Engineer: The target is acylphosphatase: MKKRLHVLVHGKVQGVNFRWATYEKALQLDLVGWVKNTPDRKVEAIFEGEEEDLEEMLKFVKAGPPASRVRAVGEEFSEPLNKFRDFVIDY

The starting binder is a nanobody, numbered sequentially along its chain: QVQLQESGGGLVQAGGSLRLSCAVSGSISDFFSFDWYRQAPGKQRELVASLFSSGNTNYADSVKGRFTITRDNAKNTVYLQMNSLKPEDTAVYYCHAYERASEYGTERYYYWGQGTQVTVSS

Co-folded model of the target and the binder:
Amino acid sequence: MKKRLHVLVHGKVQGVNFRWATYEKALQLDLVGWVKNTPDRKVEAIFEGEEEDLEEMLKFVKAGPPASRVRAVGEEFSEPLNKFRDFVIDY
Amino acid sequence: QVQLQESGGGLVQAGGSLRLSCAVSGSISDFFSFDWYRQAPGKQRELVASLFSSGNTNYADSVKGRFTITRDNAKNTVYLQMNSLKPEDTAVYYCHAYERASEYGTERYYYWGQGTQVTVSS
Repeated sequence: MKKRLHVLVHGKVQGVNFRWATYEKALQLDLVGWVKNTPDRKVEAIFEGEEEDLEEMLKFVKAGPPASRVRAVGEEFSEPLNKFRDFVIDY
Repeated sequence: QVQLQESGGGLVQAGGSLRLSCAVSGSISDFFSFDWYRQAPGKQRELVASLFSSGNTNYADSVKGRFTITRDNAKNTVYLQMNSLKPEDTAVYYCHAYERASEYGTERYYYWGQGTQVTVSS
């Protein structure tokens, strides 16, 4: 059951290795998509892969890496677009 | 192109209330989340409230219990109800929104309104 997960992470989440930690976790879970910093100091990501792996990714994102402080996560599951071939950090 | 247009700002006495509106020129259902930001003179723009497509909300600690973000899908409008206003709430208030991401992740997903002034006098 392949799905799409869109997240928007609020808090102390830029400048704390969030994008790199997310990238590493996405590779471990065989997910494709992207992660980036937003101009308004959030982290945004899209993941596509197996629903079970996306749920694990969501738990990871809600916890955040040690230096982060996650205040809220916007999350939405949807049908995959199947347009991604890898996982990248999007500048 | 989507446009966000704020209204409802003005001058109000401390303890009073205002409701800000953010009219969306497209369909409000095309958006993942909406924010209200504010910027007082000489200060950085700060997040005040967010409303996610799930219906969940997030508020700055300084406004919790006093401000409420809502939406009206039929009117394509997002609101910020501001109660128990204080002089420190004086700022330009901006509507901000995240469109649901394009399939390529390279397009602009962020829209800002032009802002509406709120002035709270003691």

Where does it sit?

Analyst: Mostly across the target's strands. Binder F32 and F52 cover the patch around target H6, L8, H10 and G74, while binder D35, Y37 and Y98 meet the target's T38 to K42 turn. These structures and outcomes all come from prediction, with nothing measured.

Engineer: Each trial edits the binder and is compared with the incumbent, the best design so far. Do F52Y and E103R improve binding?

Analyst: No, predicted binding is far worse, with no reliable pose. F52 in CDR2 lies against target H10, A72, V73 and G74, while E103 in CDR3 grazes target L81 and K83. Either the added hydroxyl or the reversed charge could be responsible.

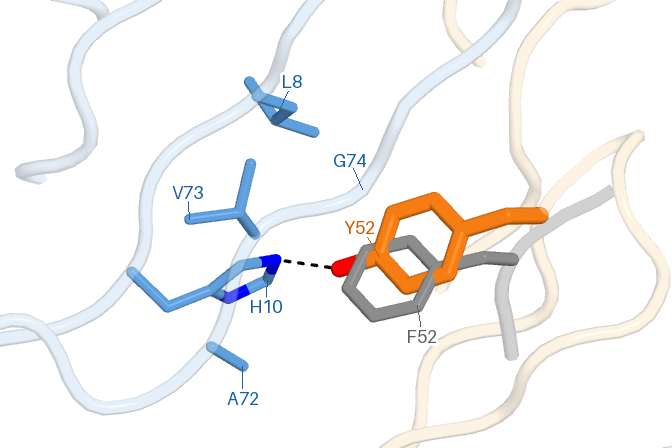
F52Y, with the old side chain gray, the new one orange, and target L8, H10 and A72 to G74 blue. The close-ups each come from a single predicted structure, whose polar contacts are dashed; the text goes by what most predictions agree on, which may be fewer bonds.

Engineer: Determine whether binding rises after A101V and Y110F.

Analyst: No, it is predicted to fall steeply, leaving the placement uncertain. Both are in CDR3. Valine adds bulk where A101 brushes target R4, H6 and I46, and phenylalanine lacks Y110's hydroxyl, its likely means of hydrogen bonding to target K36 and E44. Neither effect is isolated.

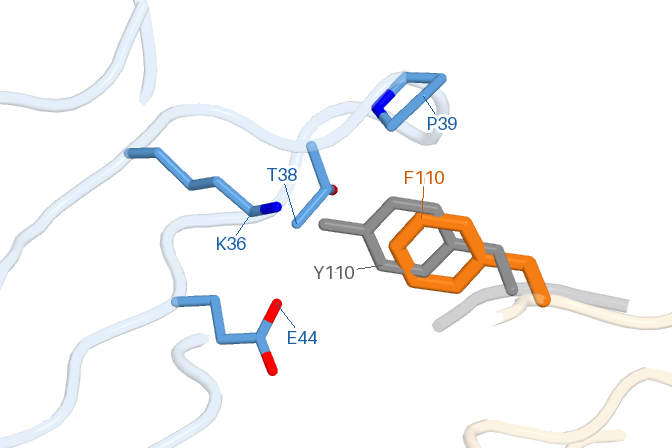
Y110F beside target K36, T38, P39 and E44.

Engineer: Tell me if S102D compromises binding.

Analyst: Yes, severely in the prediction, which finds no convincing pose. S102 in CDR3 only skims target R4. Aspartate might seem a good partner for arginine, so the contacts don't explain this.

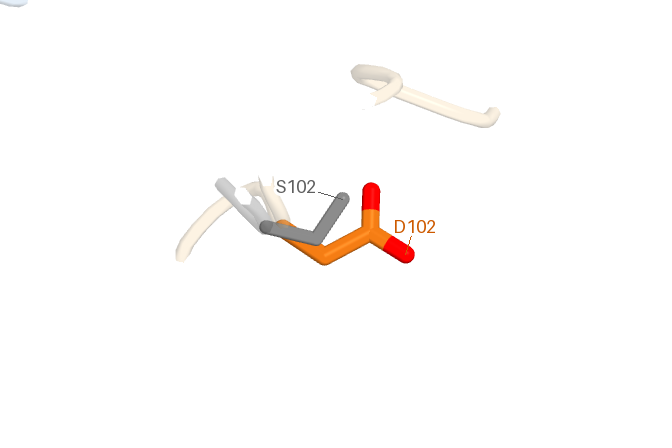
S102D, with no target residue near enough to draw.

Engineer: Do S33N and D35N improve binding?

Analyst: No, the modelled binding is much worse and the pose doubtful. In CDR1, S33 grazes target L8, and D35 forms a salt bridge with target K42 despite lying near D40. Neutralizing D35 may cost more than it relieves, though S33N could also be at fault.

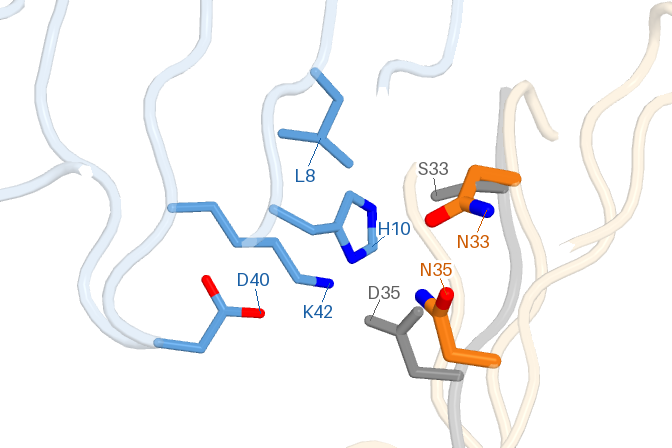
D35N and S33N near target L8, H10, D40 and K42.

Engineer: Determine whether binding rises after S53P and G105Y.

Analyst: Yes, predicted binding rises, and this becomes the incumbent. In CDR2, S53's hydrogen bond to target E76 gives way to proline resting against that residue, while binder F52 loses target V73. Position 105 in CDR3 has no stable contact before or after. Proline may stiffen its loop, but the credit can't be divided.

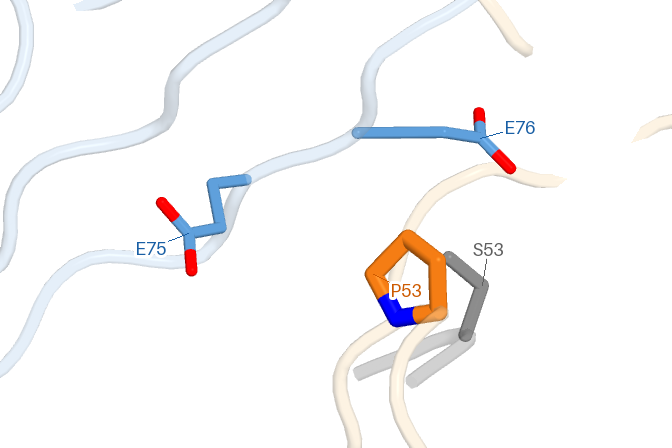
S53P beside target E75 and E76.

Engineer: Tell me if Y59L and E103K compromise binding.

Analyst: No, predicted binding is about unchanged, so the incumbent stays. Position 59 in CDR2 goes from grazing target R71 to a backbone hydrogen bond with it, and binder F52 regains target V73. K103 loses the faint contacts with target L81 and K83.

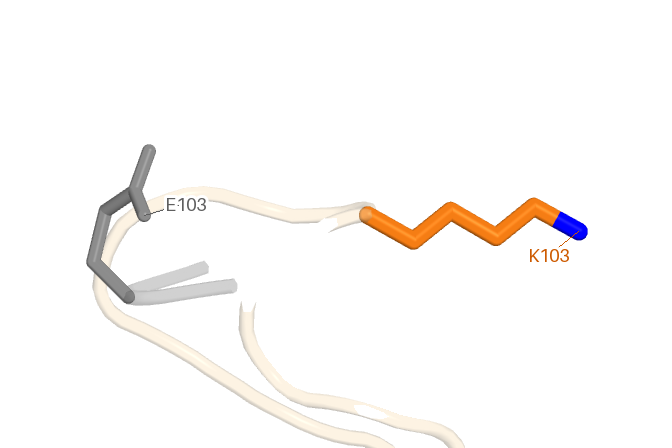
E103K, with the old binder laid onto the new pose and no target residue close enough to draw.

Engineer: Does F52N improve binding?

Analyst: No, it is predicted to make binding far worse. Asparagine hydrogen bonds to target H10 and still touches G74, but loses A72. One polar bond apparently can't replace a broad ring lying across the strands.

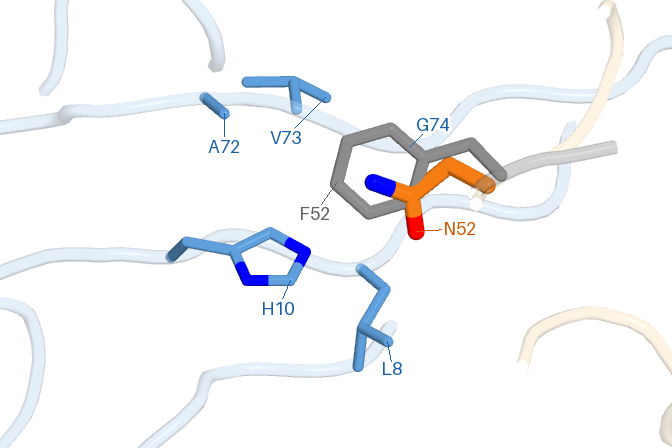
F52N against target L8, H10 and A72 to G74.

Engineer: Determine whether binding rises after S50V and S102V.

Analyst: No, computed binding falls sharply. V50 in CDR2 presses on target H10, which serine hardly reached, V102 brushes target L81 as well as R4, and binder F52 picks up target V73. These added contacts don't account for the decline.

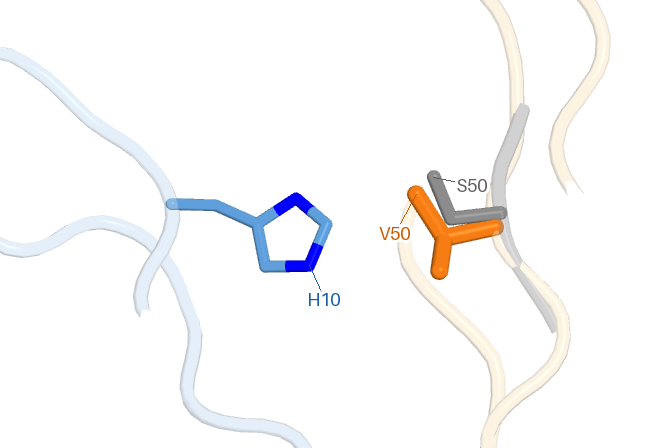
S50V beside target H10.

Engineer: Tell me if F32I and Y109M compromise binding.

Analyst: Yes, heavily, and the predicted pose is unreliable. F32 in CDR1 spans target H6, L8 and G74 to E76, whereas Y109 in CDR3 has no lasting partner. Losing the ring at 32 is the likelier cause, though it isn't tested alone.

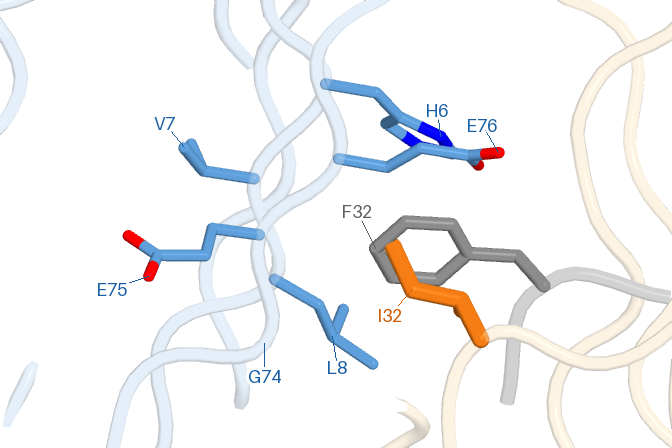
F32I against target H6 to L8 and G74 to E76.

Engineer: Do E103I and Y109F improve binding?

Analyst: No, they are roughly neutral in the prediction, and neither is kept. I103 leans on target K83, which glutamate only grazed. F109 gains target W34 and K36, and binder Y98 reaches target E44. The extra packing brings no evident benefit.

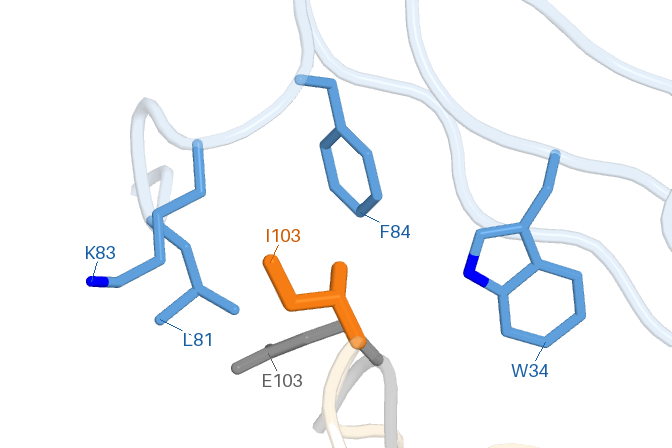
E103I near target W34, L81, K83 and F84.

Engineer: Determine whether binding rises after S33R and F52L.

Analyst: No, it is expected to drop steeply, with no dependable pose. Arginine puts a long, charged chain where serine skims target L8, and leucine removes the aromatic face over target H10, A72 and G74. Either could matter.

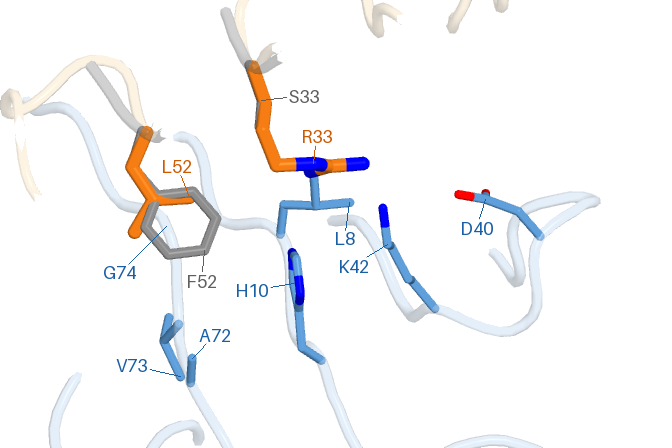
F52L and S33R laid onto the earlier pose, near target L8, H10, D40, K42 and A72 to G74.

Engineer: Tell me if S50N compromises binding.

Analyst: Yes, predicted binding is badly compromised. Asparagine turns a glancing contact with target H10 into packing and a hydrogen bond, and binder K64 no longer sits near the like charge of target R71. Both sound helpful, but as with valine, there may be too little room for more than serine.

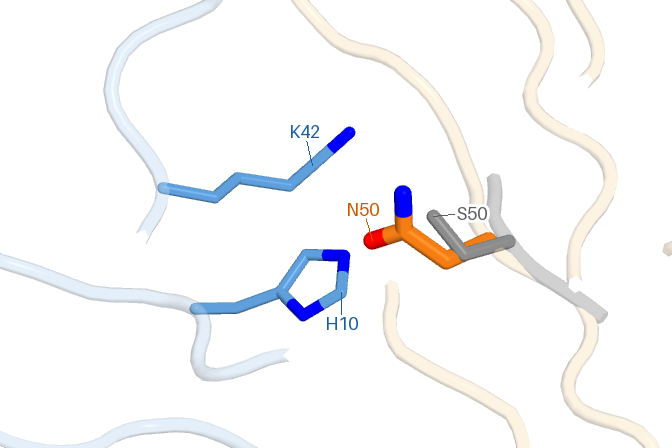
S50N beside target H10 and K42.

Engineer: Does Y109N improve binding?

Analyst: Yes, it is predicted to, and it becomes the incumbent. Where tyrosine had no steady partner, asparagine hydrogen bonds to target E44. Binder Y105 also settles against target W34 and V88, with a backbone hydrogen bond to K36. The short amide plausibly suits the acidic E44 and lets CDR3 seat better.

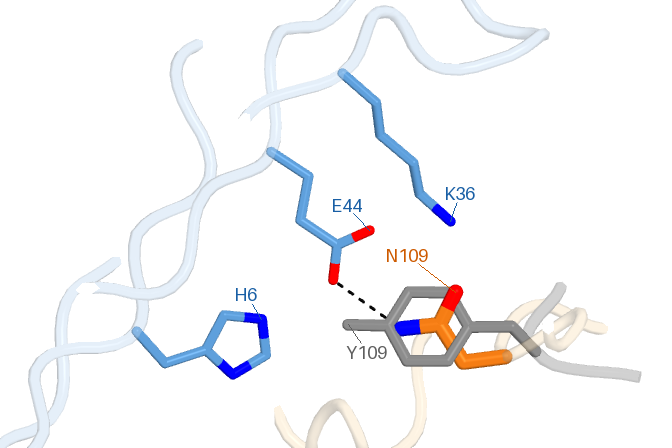
Y109N near target H6, K36 and E44.

Engineer: Determine whether binding rises after P53G and N109Y.

Analyst: No, modelled binding falls a long way. Glycine gives up target E76, and tyrosine loses the bond to target E44, although binder R108 forms a salt bridge there. Binder F32, F52 and Y59 lose target E75, A72 and R71 respectively. Undoing Y109N probably hurts, and glycine may also loosen CDR2.

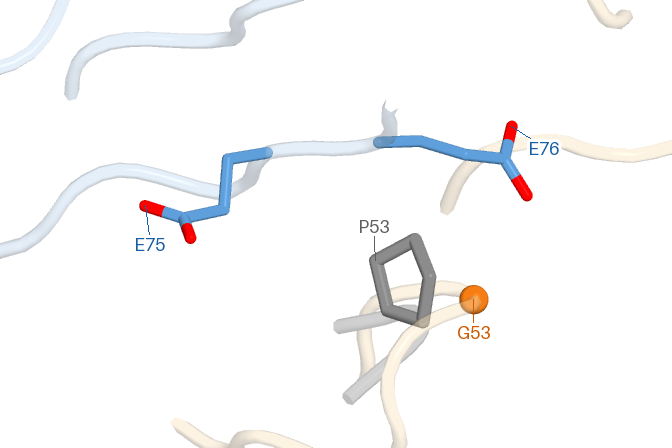
P53G beside target E75 and E76.

Engineer: Tell me if F52I compromises binding.

Analyst: Yes, the predicted loss is large. Isoleucine keeps target G74 but loses H10 and A72. Binder P53 gains target G74 and E75, while binder A101 and E103 lose target W34 and F84. Being hydrophobic seems insufficient at 52 without phenylalanine's flat shape.

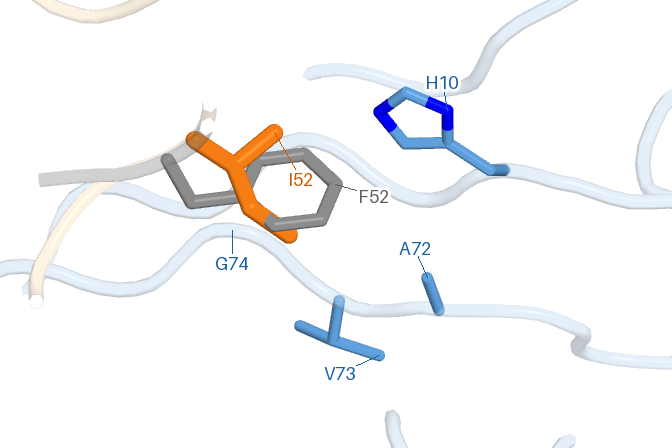
F52I against target H10 and A72 to G74.

Engineer: Do S33K and Y105F improve binding?

Analyst: No, predicted binding is much worse, with no trustworthy pose. S33 just reaches target L8, and Y105 lies against target W34, V88 and D90. The lost hydroxyl could matter, but every pair that enlarges 33 has fared poorly, which casts suspicion on the lysine.

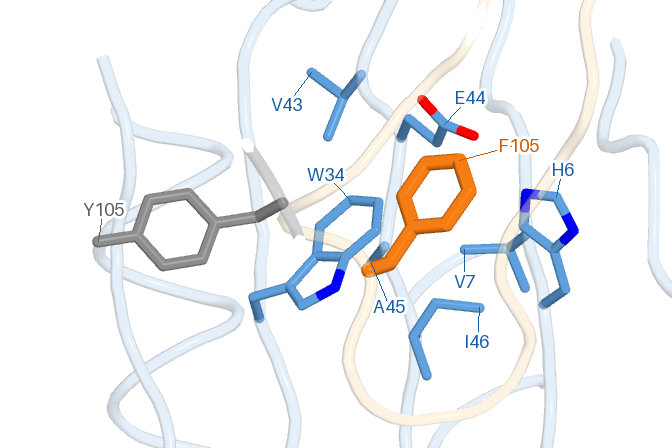
Y105F laid onto the earlier pose, near target H6, V7, W34 and V43 to I46.

Engineer: Determine whether binding rises after Y110W.

Analyst: No, it falls steeply in the prediction, and the pose becomes uncertain. Y110 rests on target P39. Tryptophan's larger ring may not fit beside that turn, and it also drops the hydroxyl, as Y110F did.

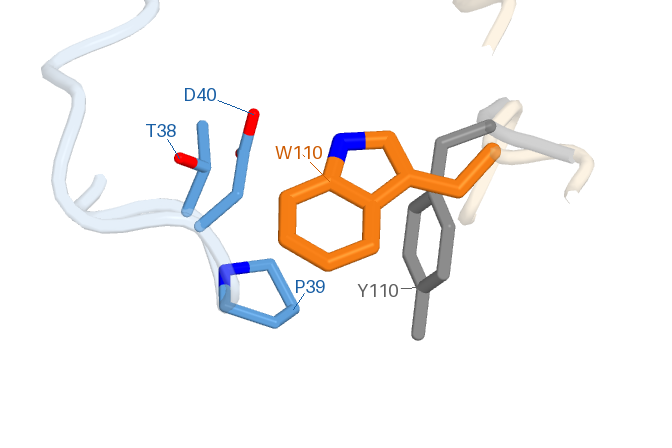
Y110W laid onto the earlier pose, beside target T38, P39 and D40.

Engineer: Tell me if N58L and T106P compromise binding.

Analyst: They don't; they strengthen predicted binding and give a new incumbent. L58 in CDR2 covers target H10 as well as the A72 that asparagine touched. In CDR3, T106 had no firm contact, but proline nestles against target W34 and Y91, with a backbone hydrogen bond to Y91. Binder Y104 gains target W34 and K83, while binder A101 and E103 shed contacts. Both edits put nonpolar surface against rings, so either may help.

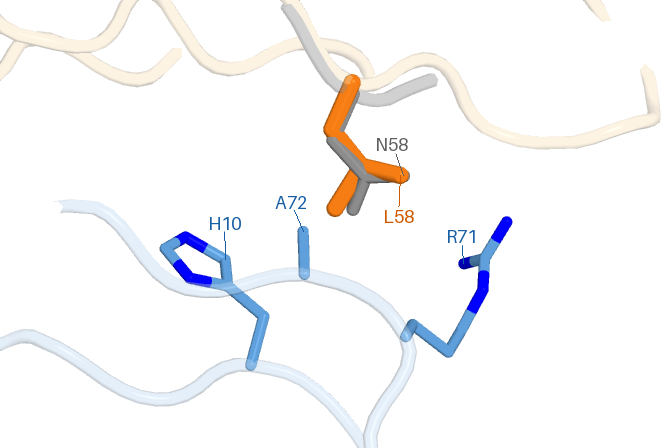
N58L beside target H10, R71 and A72.

Engineer: Do F32R and Y59A improve binding?

Analyst: No, computed binding is far worse, with no credible pose. Y59 bonds to target R71 through backbone, which alanine could in principle preserve. F32R puts a charge on the patch around target V7, L8 and G74, making it the stronger suspect.

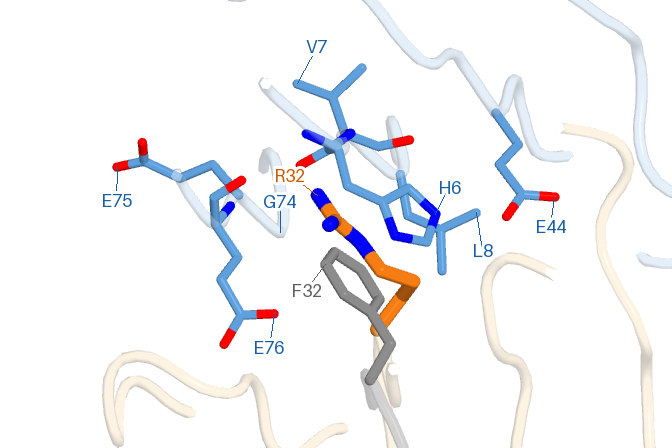
F32R laid onto the earlier pose, near target H6 to L8, E44 and G74 to E76.

Engineer: Which design comes out best?

Analyst: The one carrying S53P, N58L, G105Y, T106P and Y109N, predicted to bind far better than the start, with a confidently modelled interface: QVQLQESGGGLVQAGGSLRLSCAVSGSISDFFSFDWYRQAPGKQRELVASLFPSGNTLYADSVKGRFTITRDNAKNTVYLQMNSLKPEDTAVYYCHAYERASEYYPERNYYWGQGTQVTVSS

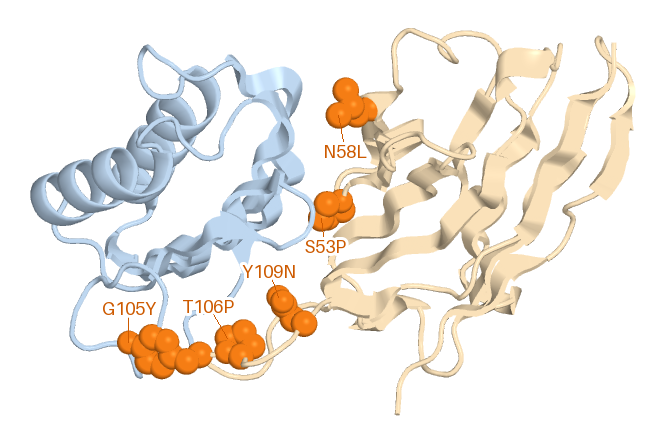
The final complex, with the target pale blue, the binder pale orange and the changed side chains as orange spheres.

Engineer: What does this target want from a binder?

Analyst: The predictions favor phenylalanine at binder 52 over target H10, A72 and G74, and probably at 32 over target H6 to L8. Proline at 53 and leucine at 58 flank that core, though each arrives with another edit.

Around the target's T38 to K42 turn, the favored design keeps binder D35 for a salt bridge, Y37 and Y98 for hydrogen bonds and packing, and Y110 against target P39. Binder D61 and R100 pair with target R71 and E76. In CDR3, the predictions favor a short amide at 109 for target E44, with binder Y104, Y105 and P106 gathered around the target's aromatic W34, F84 and Y91.

They argue against replacing F52, putting tryptophan at 110 or aspartate at 102, and enlarging S50 or, less certainly, S33. An added contact is not enough by itself, since several variants gain one while predicted binding stays flat or falls.